# Side-chain replacements in a minibinder against a Planctomycetota tail terminator

The binder covers a patch of loops and neighbouring strands on a tail terminator protein from Planctomycetota. This surface offers hydrophobic side chains to lean on and exposed backbone for hydrogen bonding. Nothing here is measured: all structures and outcomes are computational predictions.

Target sequence: MSTVIEITDAVVGALNGHAFSQPFTADRCYVPAFDLKDMKDLHVTVVPRGLEMTTASRSLLQDDVQIDVAVQKKLPADASGDKAAIDVLMGLVQEIADFVRATGRFGDMVWVKTENKPIYSPEHLEQLRQFTAVLTLTLRAMR

Starting binder, 78 residues in four helices: SSEYEKELRRLWGIAKFFLDDPKNIIWNVSMQFFEDNPEISEEVQQEIQQKLIETYEENGGMSEDEFIRIILEVIAEN

Predicted complex (target, then binder):
């Protein structure tokens, strides 16, 4: 029986074991970085959605876990290349989504669905010159 | 304000972008804060978590200010 942290680490391991169109090393965190001012490279972080603060909800027979995969990259100050840069990064997001679905299993949990909401953050692009996209994986335990 | 308060406000602001359930925001921010501040003992971490849970259940919610106040009060008492 795997904890949400163990499942999150299984997702990290799977991502790091696969060759995508752009190189990255995924990491687990509880809160992804908001401001990447000191980092120019692509960042992929795997974030467990928190467990409920109380143990009472654990009595429900719902065994779904949600894991976010955040894709973040600082873009140049000159916005003229943004359309092309965003297209490339959304292509990578799609590659990650396709890979997760194709993998189908992380630890003892089965992939159910992947959601991309928001597609990317216009606020982060406007305010931080940063592409930020989030995939939310729903995984289900099979008892 | 303390360095802890500044850090907690930063983490809370980020977590709100990725999470929409207040319980998840509270849990994820506290876990990241503990990971970033290992000098806070496991016993203090457990006391903080217990008090966050109790307060959330009593009030049917928790604001950012209340979250931060609880954490800082427990740290100051230990």
């Amino acid at each position: 029986m795997s904890t949400v942290i163990e499942i999150t680490d299984a997702v990290v391991g799977a991502l790091n074991g696969h060759a995508f169109s752009q190189p990255f090393t995924a990491d687990r965190c509880y809160v992804p970085a908001f401001d990447l001012k000191d980092m120019k490279d692509l960042h992929v972080t795997v974030v467990p959605r928190g467990l409920e603060m109380t143990t009472a909800s654990r009595s429900l027979l719902q065994d779904d876990v949600q894991i976010d995969v955040a894709v973040q990259k600082k873009l140049p100050a000159d916005a003229s290349g943004d359309k092309a840069a965003i297209d490339v990064l959304m292509g990578l997001v799609q590659e990650i989504a396709d890979f997760v679905r194709a993998t189908g299993r992380f630890g003892d949990m089965v992939w159910v669905k992947t959601e991309n909401k928001p597609i990317y953050s216009p606020e982060h692009l406007e305010q931080l010159r940063q592409f930020t996209a989030v995939l939310t994986l729903t995984l289900r335990a099979m008892r | 304000s303390s360095e802890y308060e500044k850090e907690l406000r930063r983490l809370w602001g980020i977590a709100k972008f990725f999470l929409d359930d207040p319980k998840n925001i509270i849990w994820n921010v506290s876990m990241q804060f503990f990971e970033d501040n290992p000098e806070i003992s496991e016993e203090v971490q457990q006391e903080i978590q217990q008090k966050l849970i109790e307060t959330y259940e009593e009030n049917g919610g928790m604001s950012e200010d209340e979250f931060i106040r609880i954490i800082l009060e427990v740290i100051a008492e230990n």

Initially, binder helix 1 lies over the target's Val31 to Phe34, helix 2 meets target Tyr30 and Gly50, and helix 3 reaches target Met53 and Thr54. Each mutant is built from and compared with the current lead, beginning with this design. All replacements are in the binder.

## 1. Phe17→Tyr, Lys23→Tyr, Val29→Ile, Glu57→Phe

Phe17 in helix 1 rests against target Ser121 and His124, and Glu57 in helix 3 against target Thr54. In helix 2, Lys23 grazes target Glu52 and Met53, while Val29 brushes target Val31.

The mutant ranks far lower and has no reliable binding mode. Every new side chain is larger, so crowding is possible, but no single cause can be identified.

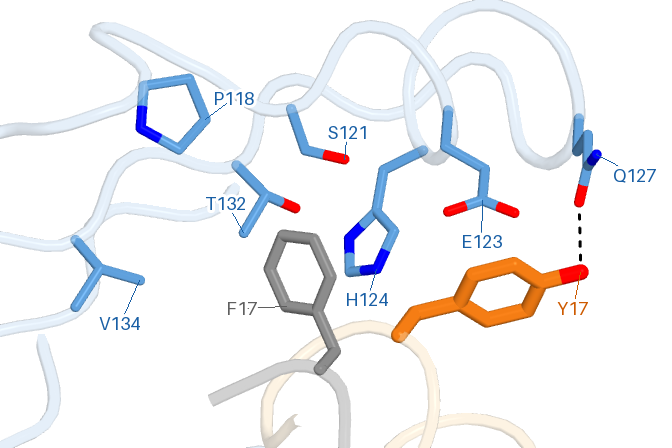
Phe17→Tyr near target Ser121 and His124, with the old side chain gray, the new one orange and target residues blue. Each close-up shows one of several predicted models, with close polar atoms joined by dashes; the discussion ignores those that don't recur across predictions.

## 2. Phe18→Trp, Lys23→Glu, Asn24→Gln

Phe18 in helix 1 sits against target Pro32, Thr132 and Val134. Lys23 lightly touches target Glu52 and Met53, and Asn24 in helix 2 contacts target Gly50.

This combination is expected to enhance affinity and becomes the current lead. Trp18 contacts target Pro32, Ala70 and Val134 and hydrogen-bonds to target Asp68, which phenylalanine's ring cannot do. The longer Gln24 reaches target Arg49 as well as Gly50. These gains may outweigh placing Glu23 near the like charge of target Glu52.

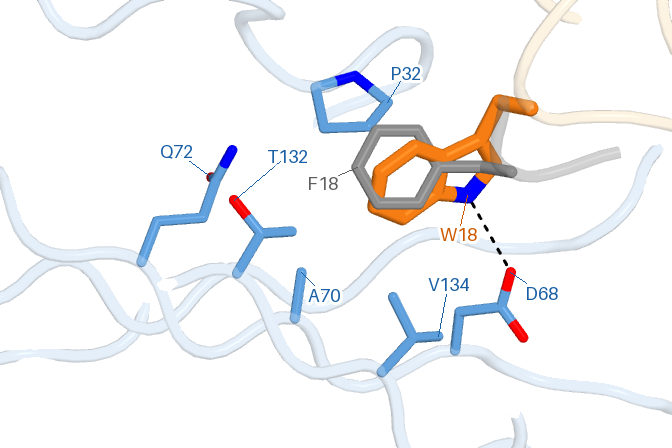
Phe18→Trp among target Pro32, Asp68, Ala70 and Val134.

## 3. Ala15→Phe, Met31→Val, Tyr56→Asp

Ala15 in helix 1 skims target Val31. Met31 in helix 2 lies against target Tyr30 and Arg58, and Tyr56 in helix 3 against target Met53.

The result underperforms badly in silico, with no dependable placement on the target. Added bulk at 15, shorter reach at 31 or a charge replacing the ring at 56 could each be responsible.

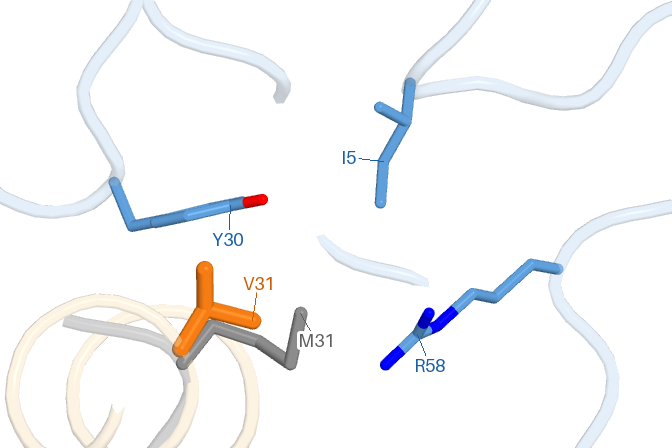
Met31→Val overlaid on the current lead's pose, near target Tyr30 and Arg58.

## 4. Leu19→Phe

Leu19, in the loop after helix 1, leans on target Arg49.

Phenylalanine ranks higher and is carried forward. Its ring contacts Val47 on a target strand, and elsewhere binder Glu35 gains a salt bridge with target Arg28. The larger, flat side chain probably covers this hydrophobic spot better.

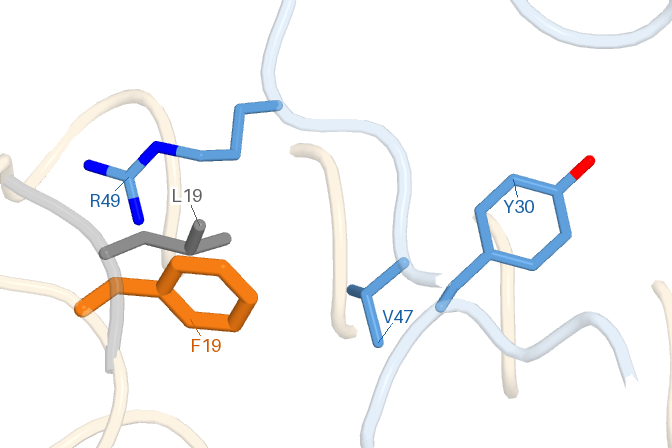
Leu19→Phe beside target Tyr30, Val47 and Arg49.

## 5. Val29→Trp, Met31→Phe, Gln32→Val

All three sit in helix 2. Val29 has marginal contact with target Val31, and Met31 touches target Tyr30. Gln32 lies against both target residues and hydrogen-bonds to their backbone.

Predicted affinity drops sharply, and the complex becomes uncertain. Valine's side chain cannot make those hydrogen bonds, though the two new rings may also fit poorly.

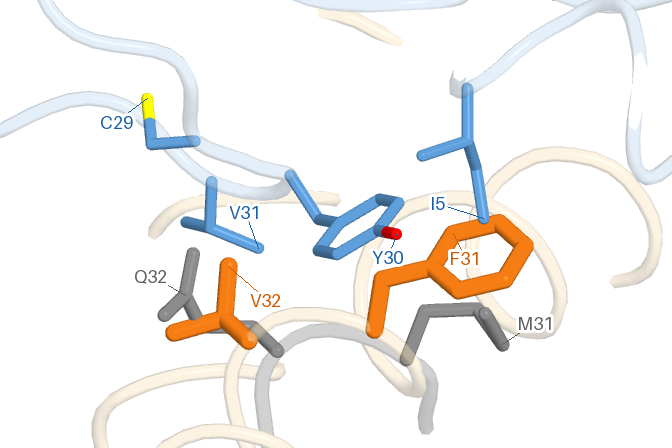
Gln32→Val and Met31→Phe superimposed on the current lead's pose, by target Tyr30 and Val31.

## 6. Ile14→Thr, Ala15→Met, Asn28→Val, Gln32→Asn

Ile14 in helix 1 covers target Val31 and Phe34, with Ala15 just reaching that valine. In helix 2, Asn28 hydrogen-bonds to the backbone of target Tyr30 and Pro48, and Gln32 to that of Tyr30 and Val31.

This mutant ranks much lower, without a convincing docked arrangement. Removing one amide and shortening the other plausibly disrupts backbone recognition, although the helix 1 replacements may contribute.

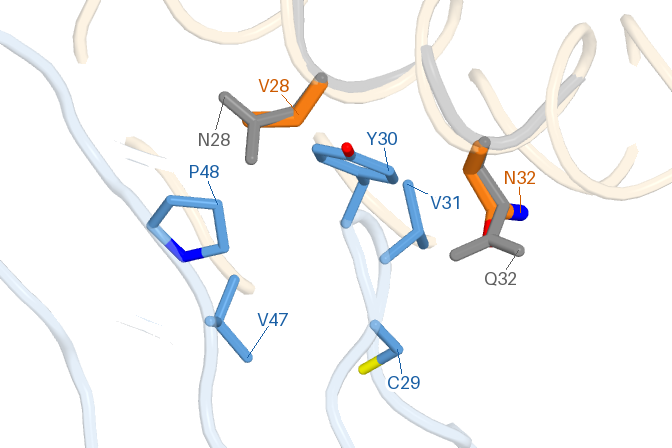
Asn28→Val and Gln32→Asn laid over the current lead's pose, near target Tyr30, Val31 and Pro48.

## 7. Trp18→Phe, Phe19→Leu, Glu23→Lys, Asp65→Glu

Trp18 contacts target Pro32, Ala70, Thr132 and Val134 while bonding to Asp68, and Phe19 touches target Val47. Neither Glu23 nor Asp65, in helix 4, has a persistent target contact in the current lead.

The set is expected to reduce affinity. Phe18 loses target Asp68 and Ala70, Leu19 returns to target Arg49, and binder Glu35 loses its salt bridge. Lys23 pairs with target Glu52 and Phe18 makes a backbone hydrogen bond to target Arg49, but these apparently cannot compensate.

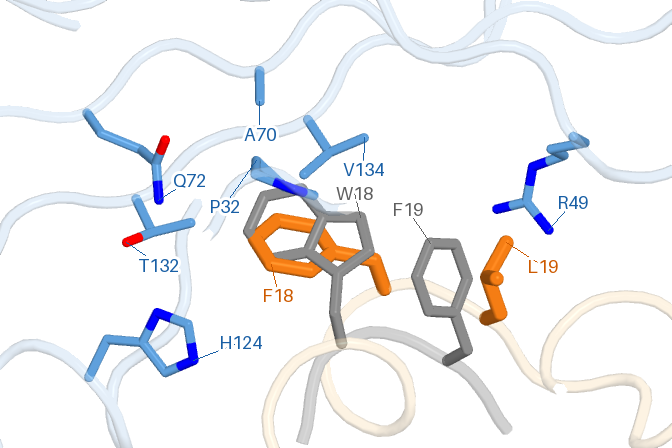
Trp18→Phe and Phe19→Leu near target Pro32, Arg49, Ala70 and Val134.

## 8. Ser2→Thr, Trp18→Phe, Glu23→Arg, Gln46→Glu

Of these, only Trp18 steadily engages the target, between Pro32 and Asp68. Ser2 is in helix 1 and Gln46 in helix 3.

The current lead outperforms this mutant in silico. Phe18 keeps target Pro32, Ala70 and Val134 but loses Thr132 and the Asp68 bond, while the other replacements make no lasting contacts. Position 18 is the likeliest cause, though it is not isolated here.

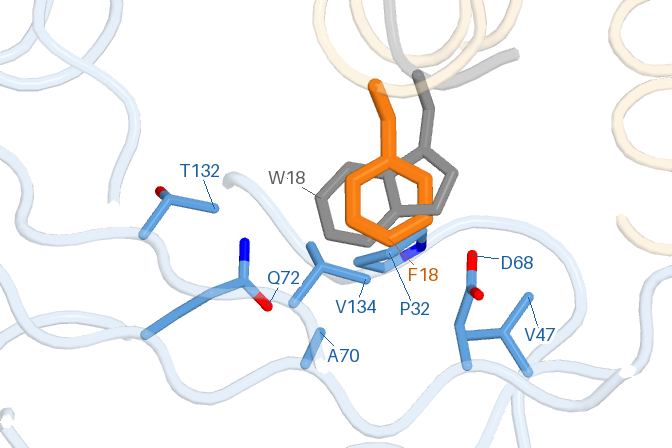
Trp18→Phe with target Pro32, Asp68, Ala70, Thr132 and Val134.

## 9. Ile53→Lys

Ile53 in helix 3 has no sustained target contact in the current lead.

With lysine, the design ranks lower. The new side chain also stays clear of the target, so contacts do not explain the decline.

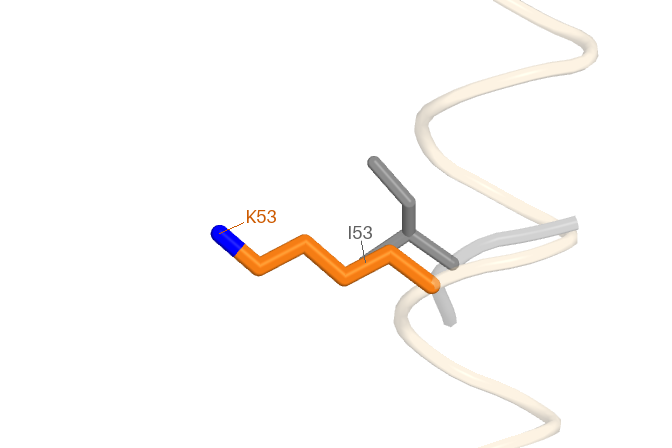
Ile53→Lys, with no target residue near enough to draw.

## 10. Gln32→Trp

Gln32 rests on target Tyr30 and Val31 and hydrogen-bonds to their backbone.

This replacement alone is expected to reduce affinity greatly, and no trustworthy complex emerges. A bulky indole probably cannot reproduce the geometry of a slender amide that both donates and accepts hydrogen bonds.

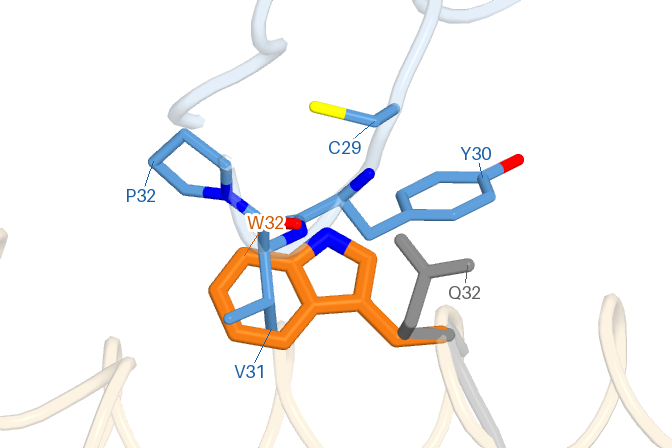
Gln32→Trp overlaid on the current lead's pose, beside target Tyr30, Val31 and Pro32.

## 11. Ile14→Leu, Phe17→His, Trp18→Val, Met31→Gly

Ile14 contacts target Val31 and Phe34, and Phe17 now also touches Phe34. Trp18 spans target Pro32 to Asp68, while Met31 meets target Tyr30.

The mutant falls far down the ranking, its position on the target unresolved. Valine and glycine remove much hydrophobic surface, and glycine can weaken a helix, but the individual effects are inseparable.

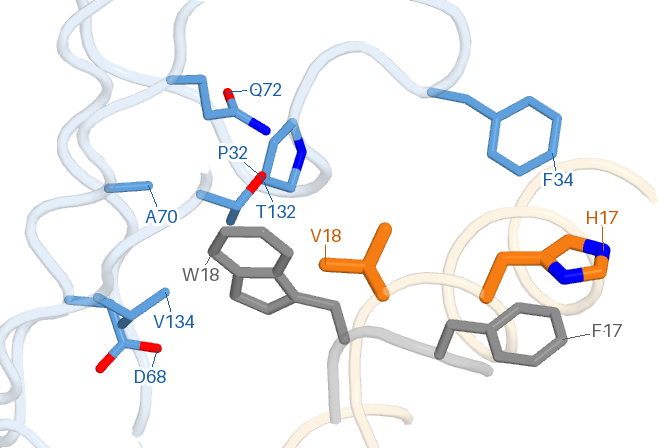
Trp18→Val and Phe17→His near target Pro32, Phe34, Asp68 and Val134.

## 12. Gly13→Ser, Trp18→Phe, Gln24→Tyr

Gly13 in helix 1 has no regular target partner. Trp18 occupies its site by target Asp68, and Gln24 touches and hydrogen-bonds to target Arg49.

In silico, the mutant underperforms by a wide margin. Phe18 contacts target Pro32, Gln72, His124 and Thr132, leaving Asp68, Ala70 and Val134. Tyr24 lies against target Arg49 and Leu51 without the hydrogen bond, and Ser13 stays unengaged. Lost polar anchoring at both 18 and 24 is a reasonable explanation.

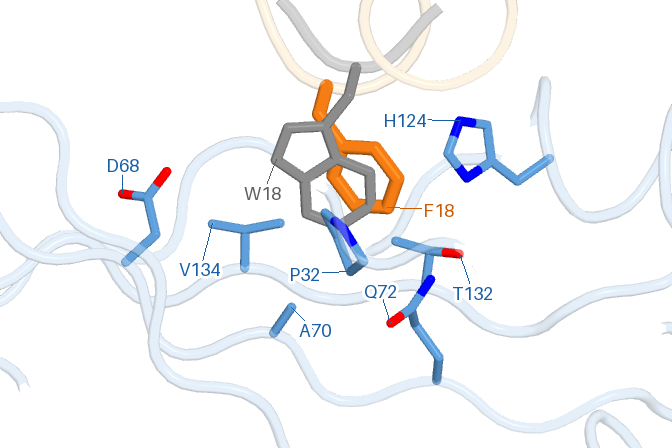
Trp18→Phe among target Pro32, Asp68, Gln72, His124 and Thr132.

## 13. Trp18→Tyr

Trp18 combines its bond to target Asp68 with contacts to Pro32, Ala70, Thr132 and Val134.

Tyrosine ranks far lower. It still bonds to Asp68 and touches Pro32 and Val134, but loses Ala70 and Thr132, while binder Ile14 picks up target Ala33. A hydrogen bond alone seems insufficient, and the indole's size and shape probably matter too.

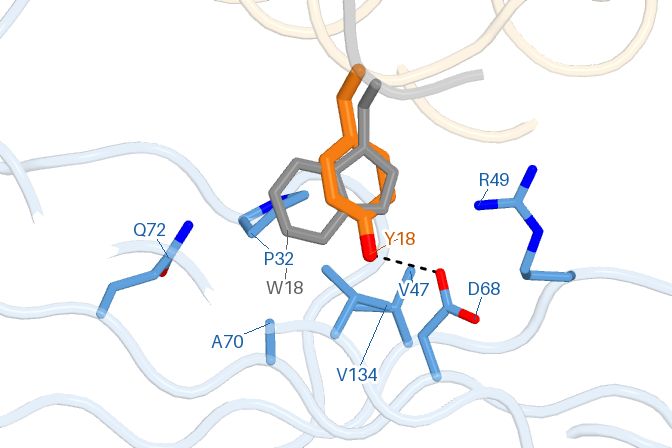
Trp18→Tyr beside target Pro32, Asp68, Ala70 and Val134.

## 14. Gln32→Asn

Gln32 reaches from helix 2 to the backbone of target Tyr30 and Val31.

Shortening it by one methylene is expected to reduce affinity steeply, and leaves no credible binding mode. Asparagine keeps the amide, so the likely problem is reach: the target's backbone cannot easily move to meet it.

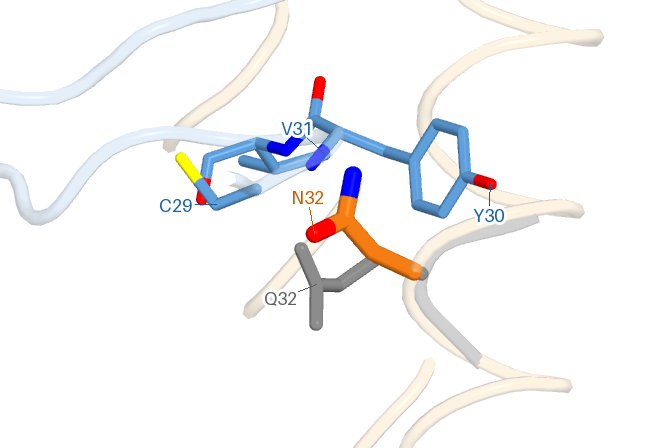
Gln32→Asn superimposed on the current lead's pose, by target Cys29, Tyr30 and Val31.

## 15. Trp18→Phe

Here the tryptophan that bonds to target Asp68 and covers the neighbouring side chains is replaced on its own.

The mutant ranks much lower. Phe18 retains target Pro32, Ala70, Thr132 and Val134 but cannot bond to Asp68. Nearby, binder Ile14 trades target Phe34 for Ala33, and Ala15 gains target Val31. Together with the tyrosine result, this suggests the site needs both broad coverage and a donor. Contacts do not explain why some combinations containing Phe18 suffer less.

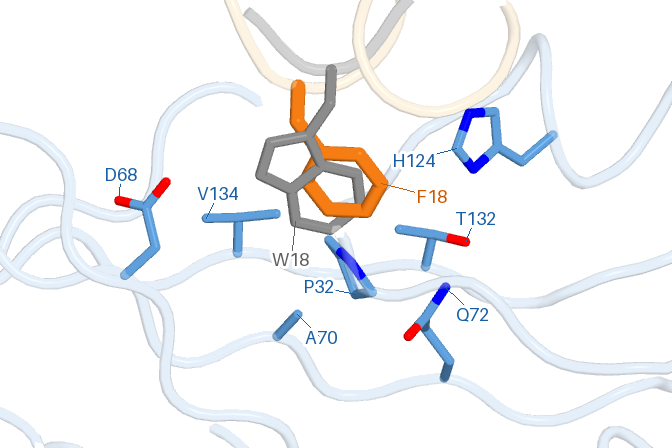
Trp18→Phe near target Pro32, Asp68, Ala70, Thr132 and Val134.

## 16. Asp21→Glu, Gln49→Leu, Ile53→Lys, Ala76→Glu

Asp21 lies in the loop after helix 1, Gln49 and Ile53 in helix 3, and Ala76 in helix 4. None consistently touches the target.

Together they outperform the current lead in silico, and all four are kept. Only Lys53 gains a contact, with target Met53, presumably through its hydrocarbon stem. Since Lys53 alone ranks lower, the benefit appears to depend on the other replacements, perhaps through effects on the binder's own fold.

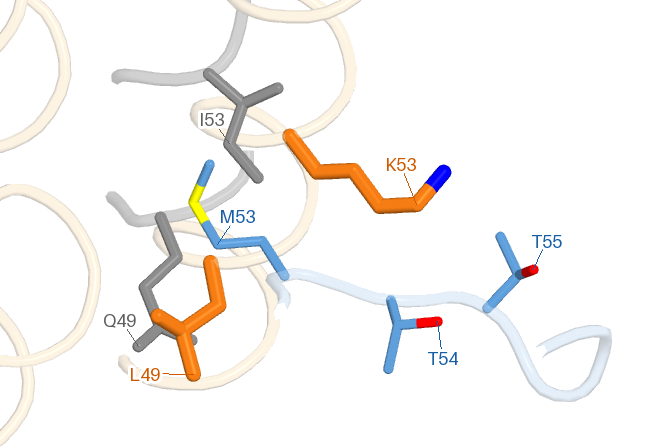
Ile53→Lys and Gln49→Leu with target Met53, Thr54 and Thr55.

## 17. Ile14→Phe, Glu23→Asp, Gln32→Met, Glu35→Asp

Ile14 covers target Val31 and Phe34, and Gln32 holds the backbone of target Tyr30 and Val31. In the current lead, Glu23 forms a salt bridge with target Arg58, while Glu35 in helix 2 pairs with target Arg28 and touches Tyr30.

A large loss of affinity is predicted, with no well-defined complex. Methionine lacks glutamine's amide, which fits the earlier sensitivity at 32. The shorter acids and bulkier Phe14 could add to the loss.

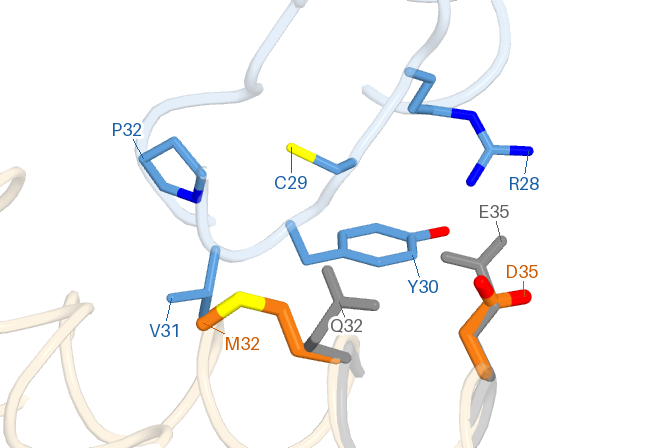
Gln32→Met and Glu35→Asp laid over the current lead's pose, near target Arg28, Tyr30 and Val31.

## 18. Lys53→Arg

Binder Lys53 lies against target Met53.

The ranking is essentially unchanged, and lysine stays. Arginine keeps that contact, and binder Glu57 gains a hydrogen bond to the backbone of target Thr55 without evident benefit. Either long, positive side chain seems adequate here.

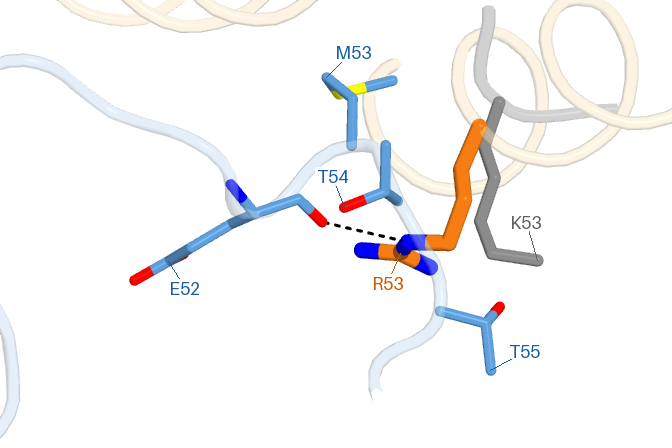
Lys53→Arg beside target Glu52, Met53, Thr54 and Thr55.

## 19. Glu23→Lys, Gln24→Asn, Lys53→Ile, Glu76→Ala

Glu23 pairs with target Arg58, and Gln24 touches target Arg49 and Gly50 while bonding to the Arg49 backbone. Lys53 contacts target Met53, and Glu76 has no steady partner on the target.

Restoring these starting residues is expected to reduce affinity. Lys23 loses the salt bridge and rests on target Met53, which Ile53 also touches. Asn24 bonds to the backbone of target Gly50 instead, and binder Phe17 gains target Phe34 and His124. The lost charge pair and shorter amide may explain the decline, though neither is tested alone.

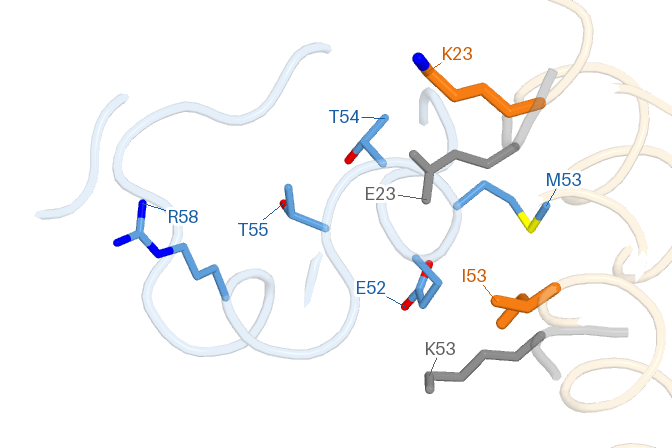
Glu23→Lys and Lys53→Ile near target Glu52, Met53 and Arg58.

## What the predictions favor

Mutant 16 is the best design overall, ranking far above the start with a confidently modelled interface. It carries Phe18→Trp, Leu19→Phe, Asp21→Glu, Lys23→Glu, Asn24→Gln, Gln49→Leu, Ile53→Lys and Ala76→Glu.

Final sequence: SSEYEKELRRLWGIAKFWFDEPEQIIWNVSMQFFEDNPEISEEVQQEILQKLKETYEENGGMSEDEFIRIILEVIEEN

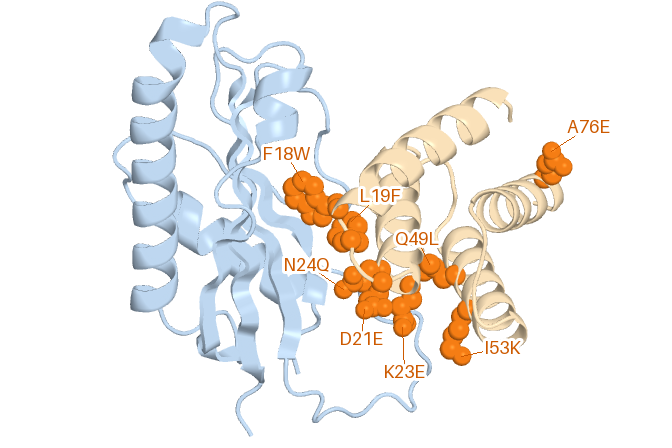
The final complex, with the target pale blue, the binder pale orange and side chains that differ from the start as orange spheres.

Single replacements give the clearest guidance. The predictions favor tryptophan at binder position 18, covering target Pro32, Ala70 and Val134 while bonding to Asp68. They favor phenylalanine over leucine at 19, against target Val47, and glutamine at 32, reaching the backbone of target Tyr30 and Val31.

Support for the remaining positions comes mainly from modelled contacts and combined replacements. The amides of binder Gln24 and Asn28 engage more target backbone, at Tyr30 and from Pro48 to Gly50. Hydrophobic binder residues Leu11 and Ile14 cover target Val31, while Trp27 and Met31 meet target Tyr30. Acidic binder residues Asp20, Glu23 and Glu35 pair with target Arg49, Arg58 and Arg28, respectively. Position 53 accepts lysine or arginine in the final design.

The predictions argue against smaller rings at 18 and against shortening Gln32 or exchanging it for a hydrophobic residue. They also advise caution in removing the other amides or the acids that face the target's arginines.